# Editing a minibinder against a TipAS antibiotic-recognition domain

The surface covered by this binder combined an exposed, largely hydrophobic N-terminal loop with an adjoining patch of helices, edged by a lysine and an arginine. It belonged to a TipAS antibiotic-recognition domain-containing protein from Clostridium. All structures and outcomes here were computed, so they are plausible predictions that have not been checked by measurement.

Target sequence: MSLFLGKVHFWLFNKIVWFEGLEKEVEKVIEEKNLPLNSWREDIYNKYGKPTEEKPLEDMIDTSNIHGWLQGKISSAEGRQAAFITKGVNELGEGFLDSIKETYKEQGNKAAKEYLETGASVEDAAEIFTALNNYILDGMPCDRANEILENSETKLVWETTLDVHGDYWNAEGGNVQWFYDARDFWIEAFVSGLNEAFGFRKTVVNVREIYRR

Starting binder, 66 residues: SREEVYRRLLEKMQELFRRYEEEGISIEELEELFRELIDEFEESYPEFDEEIEWFFWDIFDDYINR

Computed backbone of the complex, before any changes:
């Protein structure tokens, strides 16, 4: 019954795949720093499961439990990400996070290039936010993690009203702020990569904006 | 408004369910008509977004798995 998958299911799955792409880049950083990647991967995969296979969603997903399957993949990927980064910080200290921020920034640039290849418009803040929402994983749509506070042609402001990431980091003894800080580098690179007339900033705790420079 | 989009789409979707039960269209035809309805609303209403699409796919999935 694979024909019961809508655009929104592929949209959410694509976000999960991009998020797992961050994990792969984090693994490269771990290996480059001569940390025991294979041992860590074995422990982490045993605890949280493996990354998704590179095959069509319709060949993997449980169509009798679409929400449960997708939530399971989110929980698996988020747990692994928190575990890998927390292990790196435990071994090398918070200096490891500088490498993570750079890795996140690099993927943000890659995502911007991919989005531009679609030919979609990125001429105002709302269009750029729409583009961002194709890549950034903030739980399921029904979680409603973010609220739009302001939406104009020159500025799009949102508030994170539900932290859907914190529990994964707490479970590993890490700090979810490490994730949000690195992701802000991702978002800034993505916004600037789409349209250099626009920037990104966090204005106060949990409030962020895309703005025309 | 977003509320109006929810209301209109729900009414249309319930009409599709009635046709399925009363007119004997196949499950595959029901799914195709639902997709066409979603596509129509996406094209017609700037308020239509992934949250709205998710909500109605959730209703559809619950219905076919009842």
């Amino acid at each position: 019954m694979s024909l019961f998958l809508g655009k929104v299911h592929f949209w959410l799955f694509n976000k999960i795949v991009w998020f797992e792409g961050l994990e792969k880049e984090v693994e490269k950083v771990i290996e480059e720093k001569n940390l025991p990647l294979n041992s860590w991967r074995e422990d982490i995969y045993n605890k949280y499961g493996k990354p998704t296979e590179e095959k069509p969603l319709e060949d993997m997903i449980d169509t009798s439990n679409i929400h449960g399957w997708l939530q399971g993949k989110i929980s698996s990927a988020e747990g692994r990400q928190a575990a890998f980064i927390t292990k790196g910080v435990n071994e090398l200290g918070e200096g490891f996070l500088d490498s993570i921020k750079e890795t996140y920034k690099e993927q943000g640039n890659k995502a911007a290039k991919e989005y531009l290849e679609t030919g979609a418009s990125v001429e105002d803040a709302a269009e750029i936010f729409t583009a961002l929402n194709n890549y950034i994983l903030d739980g399921m749509p029904c979680d409603r993690a973010n609220e739009i506070l302001e939406n104009s042609e020159t500025k799009l402001v949102w508030e994170t009203t539900l932290d859907v990431h914190g529990d994964y980091w707490n479970a590993e003894g890490g700090n979810v702020q490490w994730f949000y800080d690195a992701r802000d580098f991702w978002i800034e690179a993505f916004v600037s990569g789409l349209n250099e007339a626009f920037g990104f900033r966090k204005t106060v705790v949990n409030v962020r904006e895309i703005y025309r420079r | 408004s977003r509320e109006e989009v929810y209301r209109r789409l729900l009414e249309k979707m319930q009409e599709l369910f009635r046709r399925y039960e009363e007119e004997g269209i196949s499950i595959e035809e029901l799914e195709e008509l639902f997709r066409e309805l979603i596509d129509e609303f996406e094209e017609s209403y700037p308020e239509f977004d992934e949250e709205i699409e998710w909500f109605f796919w959730d209703i559809f999935d619950d219905y076919i798995n009842r």

Binder helix 2 ran beside target L3 and F4, and its E42 paired with target K7. On helix 3, W57 lay along the target loop, W54 sat among target V8, H9, L12, H67, L70, M140 and P141, and E51 paired with target R144. Each trial edited the template, meaning the best design up to that point.

## Trial 1: R35I and D58N

Per the model, R35I with D58N probably raised affinity. On helix 2, R35 had hydrogen-bonded to the backbone of target L3 and L5, whereas isoleucine found no lasting partner. Nearby, binder E31 gained hydrogen bonds to target S2 and the L3 backbone. Position 58, on helix 3, lost its charge but still only grazed target H67. Neither edit could be credited alone, and both entered the template.

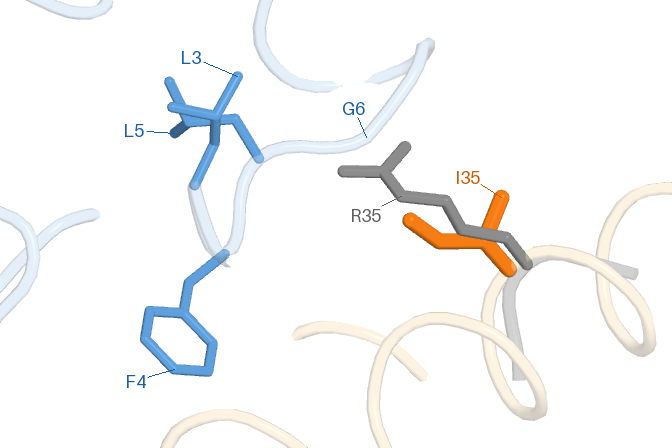
R35I beside target L3, F4, L5 and G6, with the old side chain gray, the new one orange and target residues blue. In every panel, a dashed line is a polar contact in that particular model; the text counts only contacts that most of the models share.

## Trial 2: E47R and E50H

What E47R and E50H did, basically, was sharply reduce predicted binding. Binder loop position 47 had no stable contact with the target either way, and H50 on helix 3 lay against target V8 and W11, as the glutamate had. Elsewhere, binder E31 lost target S2, and binder R2 approached the like-charged target R144, a possible source of repulsion. The template stood.

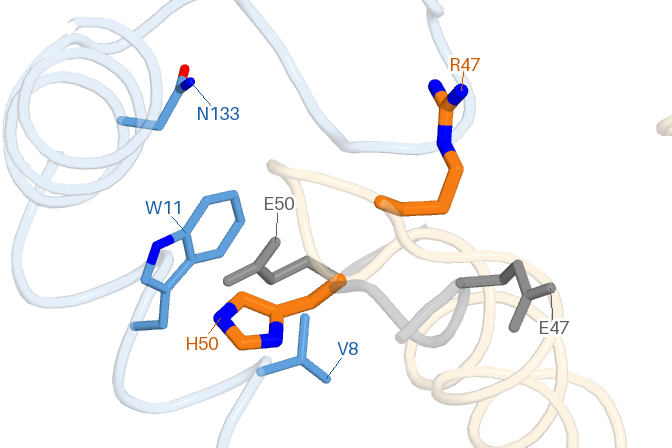
E50H and E47R, with target V8, W11 and N133.

## Trial 3: E31L and E51L

In silico, E31L with E51L lowered affinity greatly. Binder L31 rested on target L3 and F4 without the glutamate's hydrogen bonds. On helix 3, L51 touched target P141 and R144 but could not form the salt bridge to R144. Leaving that arginine without its partner may have been costly, and neither edit was kept.

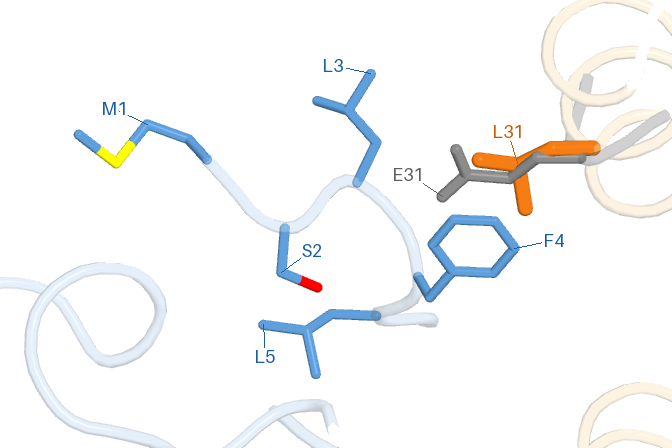
E31L beside target residues M1 through L5.

## Trial 4: E31R and E50H

E31R with E50H probably made a better binder, according to the prediction. R31 gave up the glutamate's hydrogen bonds and lay against target L3 and F4, while binder E28, E32 and I35 gathered around L3. H50 stayed on target V8 and W11 and added a hydrogen bond to W11.

Since E50H had also appeared in trial 2, its companion evidently mattered. Arginine may have suited this exposed loop because its long stem can cover hydrophobic groups while its charge stays in water. Both edits joined R35I and D58N in the template.

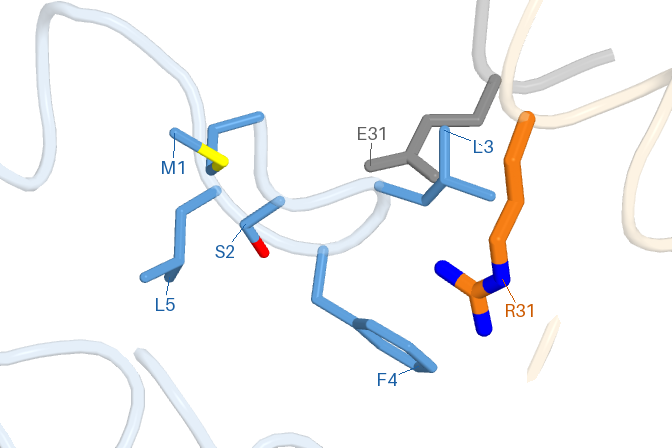
E31R beside target residues M1 through L5.

## Trial 5: E47R and N58E

The computed verdict on E47R with N58E was an impaired binder. Position 47 again had no partner, while E58 turned a glancing contact with target H67 into a hydrogen bond. However, binder E28 and R31 no longer rested on target L3, and binder W57 lost target F4, which may have outweighed the gain. Both edits were dropped.

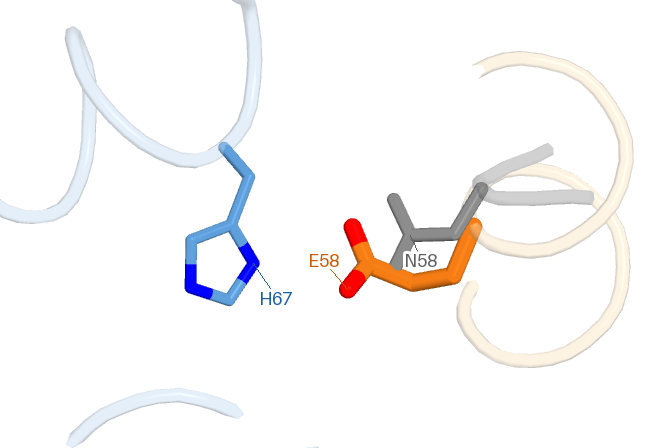
N58E beside target H67.

## Trial 6: I25L and D61H

I25L with D61H appeared detrimental to modelled binding. Position 25, in a binder loop, stayed out of the interface. On helix 3, D61 had only brushed target I66, whereas histidine met both I66 and F4 and hydrogen-bonded to the F4 backbone. Binder R31 gained backbone bonds too, but helix 2 lost some packing around target L3 and F4. The template was retained.

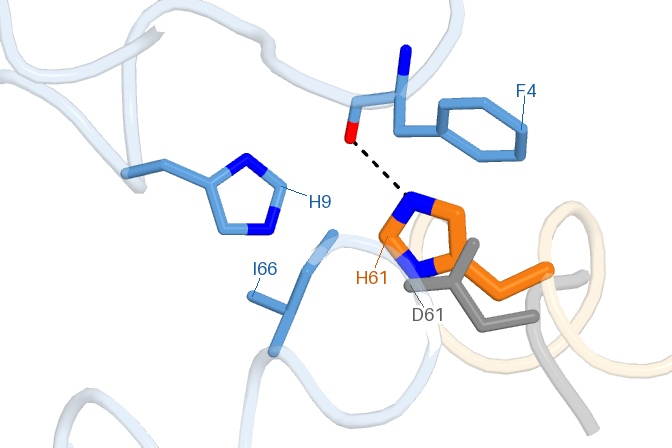
D61H with target F4, H9 and I66.

## Trial 7: E4A and E47R

Per the model, E4A with E47R probably lowered affinity. Neither position 4, on binder helix 1, nor position 47 engaged the target before or after. The only loss was between binder E28 and target L3, so the contacts explained little. The pair was discarded.

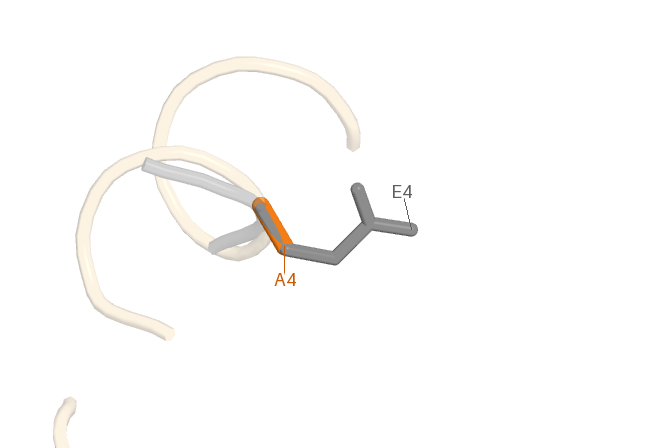
E4A, with no target residue near enough to be drawn.

## Trial 8: R31K and D61L

The predicted effect of R31K with D61L was much weaker binding. Lysine stayed against target L3 and F4 and bonded to the loop's backbone, while L61 settled against target I66. Binder H50 lost its hydrogen bond to target W11, and binder E32 left target L3. Those losses may have contributed, but hardly explained so large a drop. The template stayed.

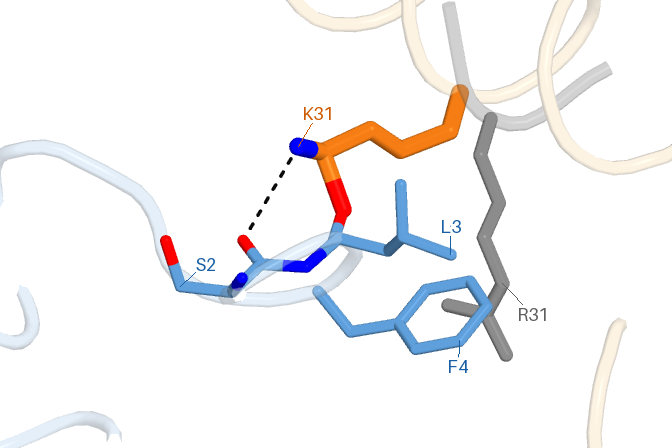
R31K beside target S2, L3 and F4.

## Trial 9: N58E and D61H

In silico, N58E with D61H left affinity about where it was. Both formerly marginal positions gained hydrogen bonds, E58 to target H67 and H61 to the target F4 backbone, while binder E28 and E32 let go of target L3. Each edit had fared worse with a different companion, so either those companions were harmful or these two compensated for each other. The template was not replaced.

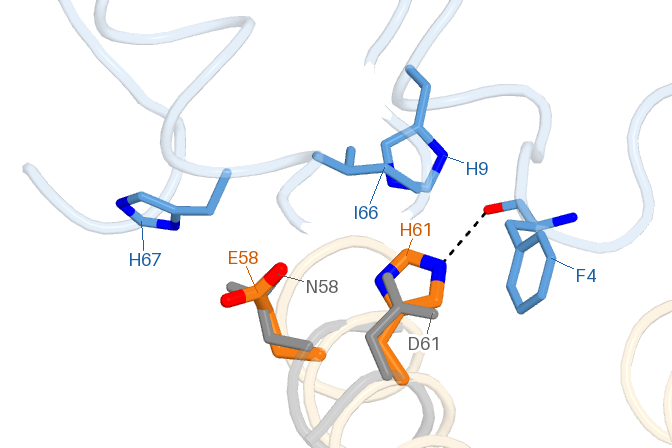
D61H and N58E, with target F4, H9, I66 and H67.

## Trial 10: E42D and E51L

E42D with E51L probably gave a worse binder in the model. The shorter D42 kept the salt bridge to target K7 but no longer lay along that residue. L51 again exchanged the salt bridge to target R144 for contact with P141. Both edits thus eroded a pairing with a basic target residue, a plausible reason for the decline, and neither was adopted.

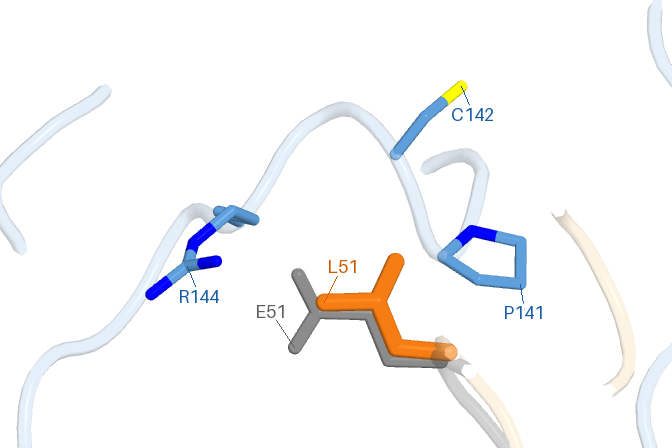
E51L with target P141, C142 and R144.

## Trial 11: R31Q and E53S

The R31Q and E53S variant was predicted to be a severely impaired binder. Q31 remained on target L3 and F4 and bonded to their backbone, although binder E32 and I35 lost L3. On helix 3, E53 had hydrogen-bonded to the backbone of target K7 and V8, whereas serine merely touched V8. It was presumably too short to reach those backbone groups. The template stood.

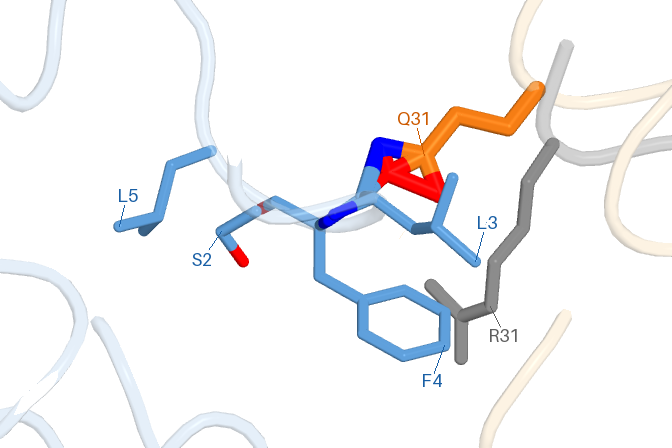
R31Q beside target S2, L3, F4 and L5.

## Trial 12: R31Y and N65Q

R31Y with N65Q appeared strongly detrimental to computed binding. Tyrosine covered target L3 and F4 as arginine had, but binder E32 and I35 lost L3, perhaps because the rigid ring fitted the loop differently. Near the end of helix 3, N65 had skimmed target S64, and glutamine reached further to bond with the T63 and S64 backbone. Those bonds did not rescue the pair, which was set aside.

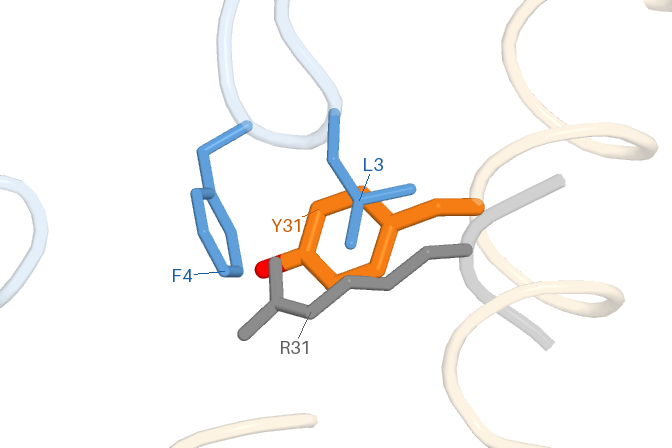
R31Y beside target L3 and F4.

## Trial 13: E51Q and W57S

Per the model, E51Q with W57S probably cut affinity heavily. Neutral Q51 lost the salt bridge to target R144. The broad indole of W57 had covered target F4, L5, G6 and H9, while serine scarcely reached V8 and H67. Either loss could have accounted for the result, and the template kept both original residues.

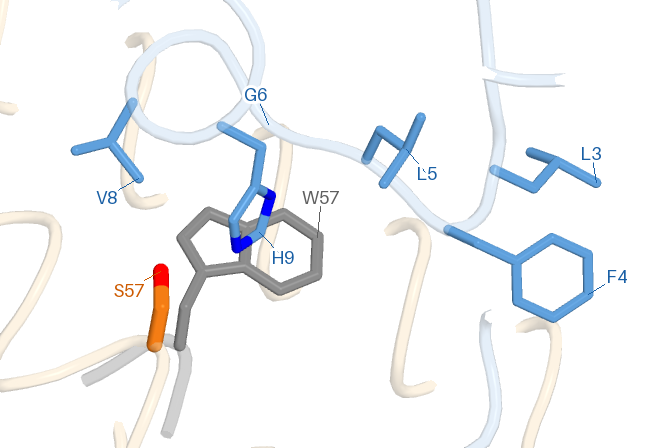
W57S with target L3, F4, L5, G6, V8 and H9.

## Trial 14: H50M and W54V

What H50M and W54V did was greatly weaken predicted binding. M50 touched target K7, V8 and W11 but lacked histidine's hydrogen bond. W54 had spanned the patch from target V8 and L12 across to L70 and C142, whereas valine reached only W11 and P141. The binder also moved on the target, plausibly because so small a side chain could not seat it. Neither edit was kept.

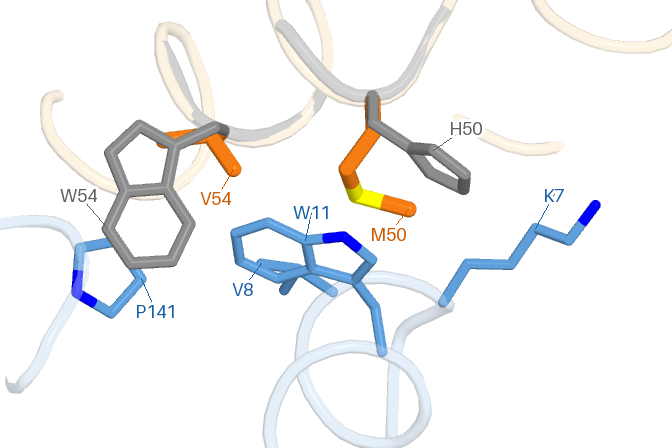
W54V and H50M with target K7, V8, W11 and P141, the old binder superimposed on the new pose.

## Trial 15: R31L and E53D

In silico, R31L with E53D lowered affinity substantially. L31 kept contact with target L3 and F4, but binder E28, E32 and I35 all lost L3. D53 preserved the charge yet, like serine, lost the backbone bonds to target K7 and V8, suggesting that they required glutamate's reach. The template was unchanged.

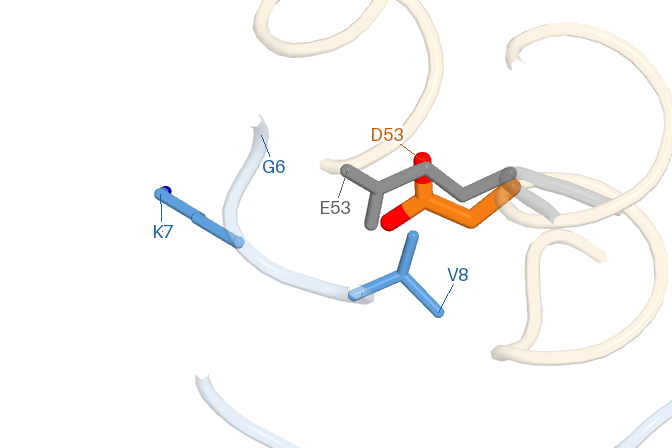
E53D beside target G6, K7 and V8.

## Trial 16: E53Y and D61Y

E53Y with D61Y probably made a far worse binder, by prediction. Y53 lay against target K7 and V8 without bonding to their backbone, so bulk apparently could not replace glutamate's carboxylate. Y61 went beyond the aspartate's light touch, meeting target F4 and I66 and bonding to the T63 and S64 backbone. The binder settled in a different position, and the edits were rejected.

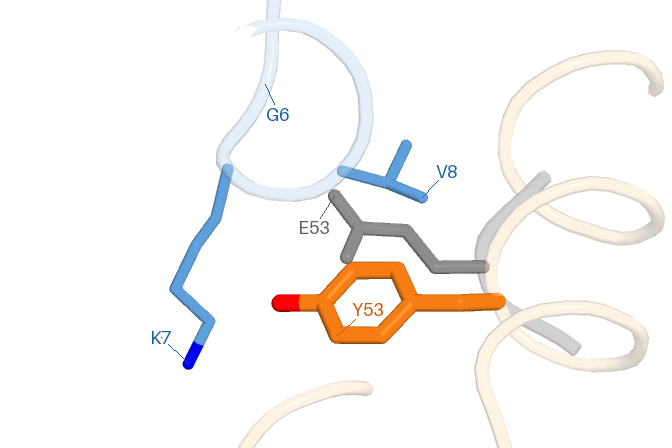
E53Y beside target G6, K7 and V8.

## The best design and what the target wanted

The best design came from trial 4 and carried E31R, R35I, E50H and D58N. It was predicted to bind better than the starting design, and its interface was modelled with confidence.

Final binder: SREEVYRRLLEKMQELFRRYEEEGISIEELRELFIELIDEFEESYPEFDHEIEWFFWNIFDDYINR

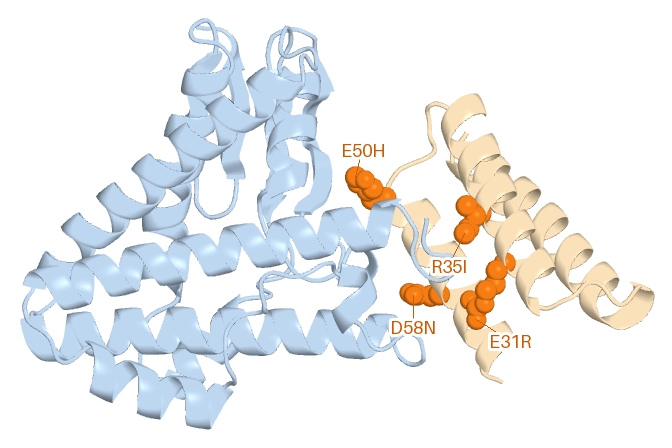
The final complex, with the target pale blue, the binder pale orange and side chains that differ from the start as orange spheres.

Because edits came in pairs, preferences at single positions remained inferences. The predictions favored large aromatics at the centre of helix 3, with W54 in the target's helical patch and W57 along its N-terminal loop. Around them, they favored well-placed polar groups: E53 reaching the backbone of target K7 and V8, E51 and E42 pairing with target R144 and K7, and H50 bonding to target W11. On helix 2, they favored arginine at 31 over target L3 and F4, with binder E28, E32 and I35 closing around L3.

The predictions disfavored designs that shrank either tryptophan, neutralized binder E51, shortened E42, or replaced E53 or R31. Every design containing E47R also fared worse, although that residue lay outside the interface. Extra hydrogen bonds from binder positions 58, 61 and 65 brought no predicted gain, and they repeatedly came with lost packing around target L3.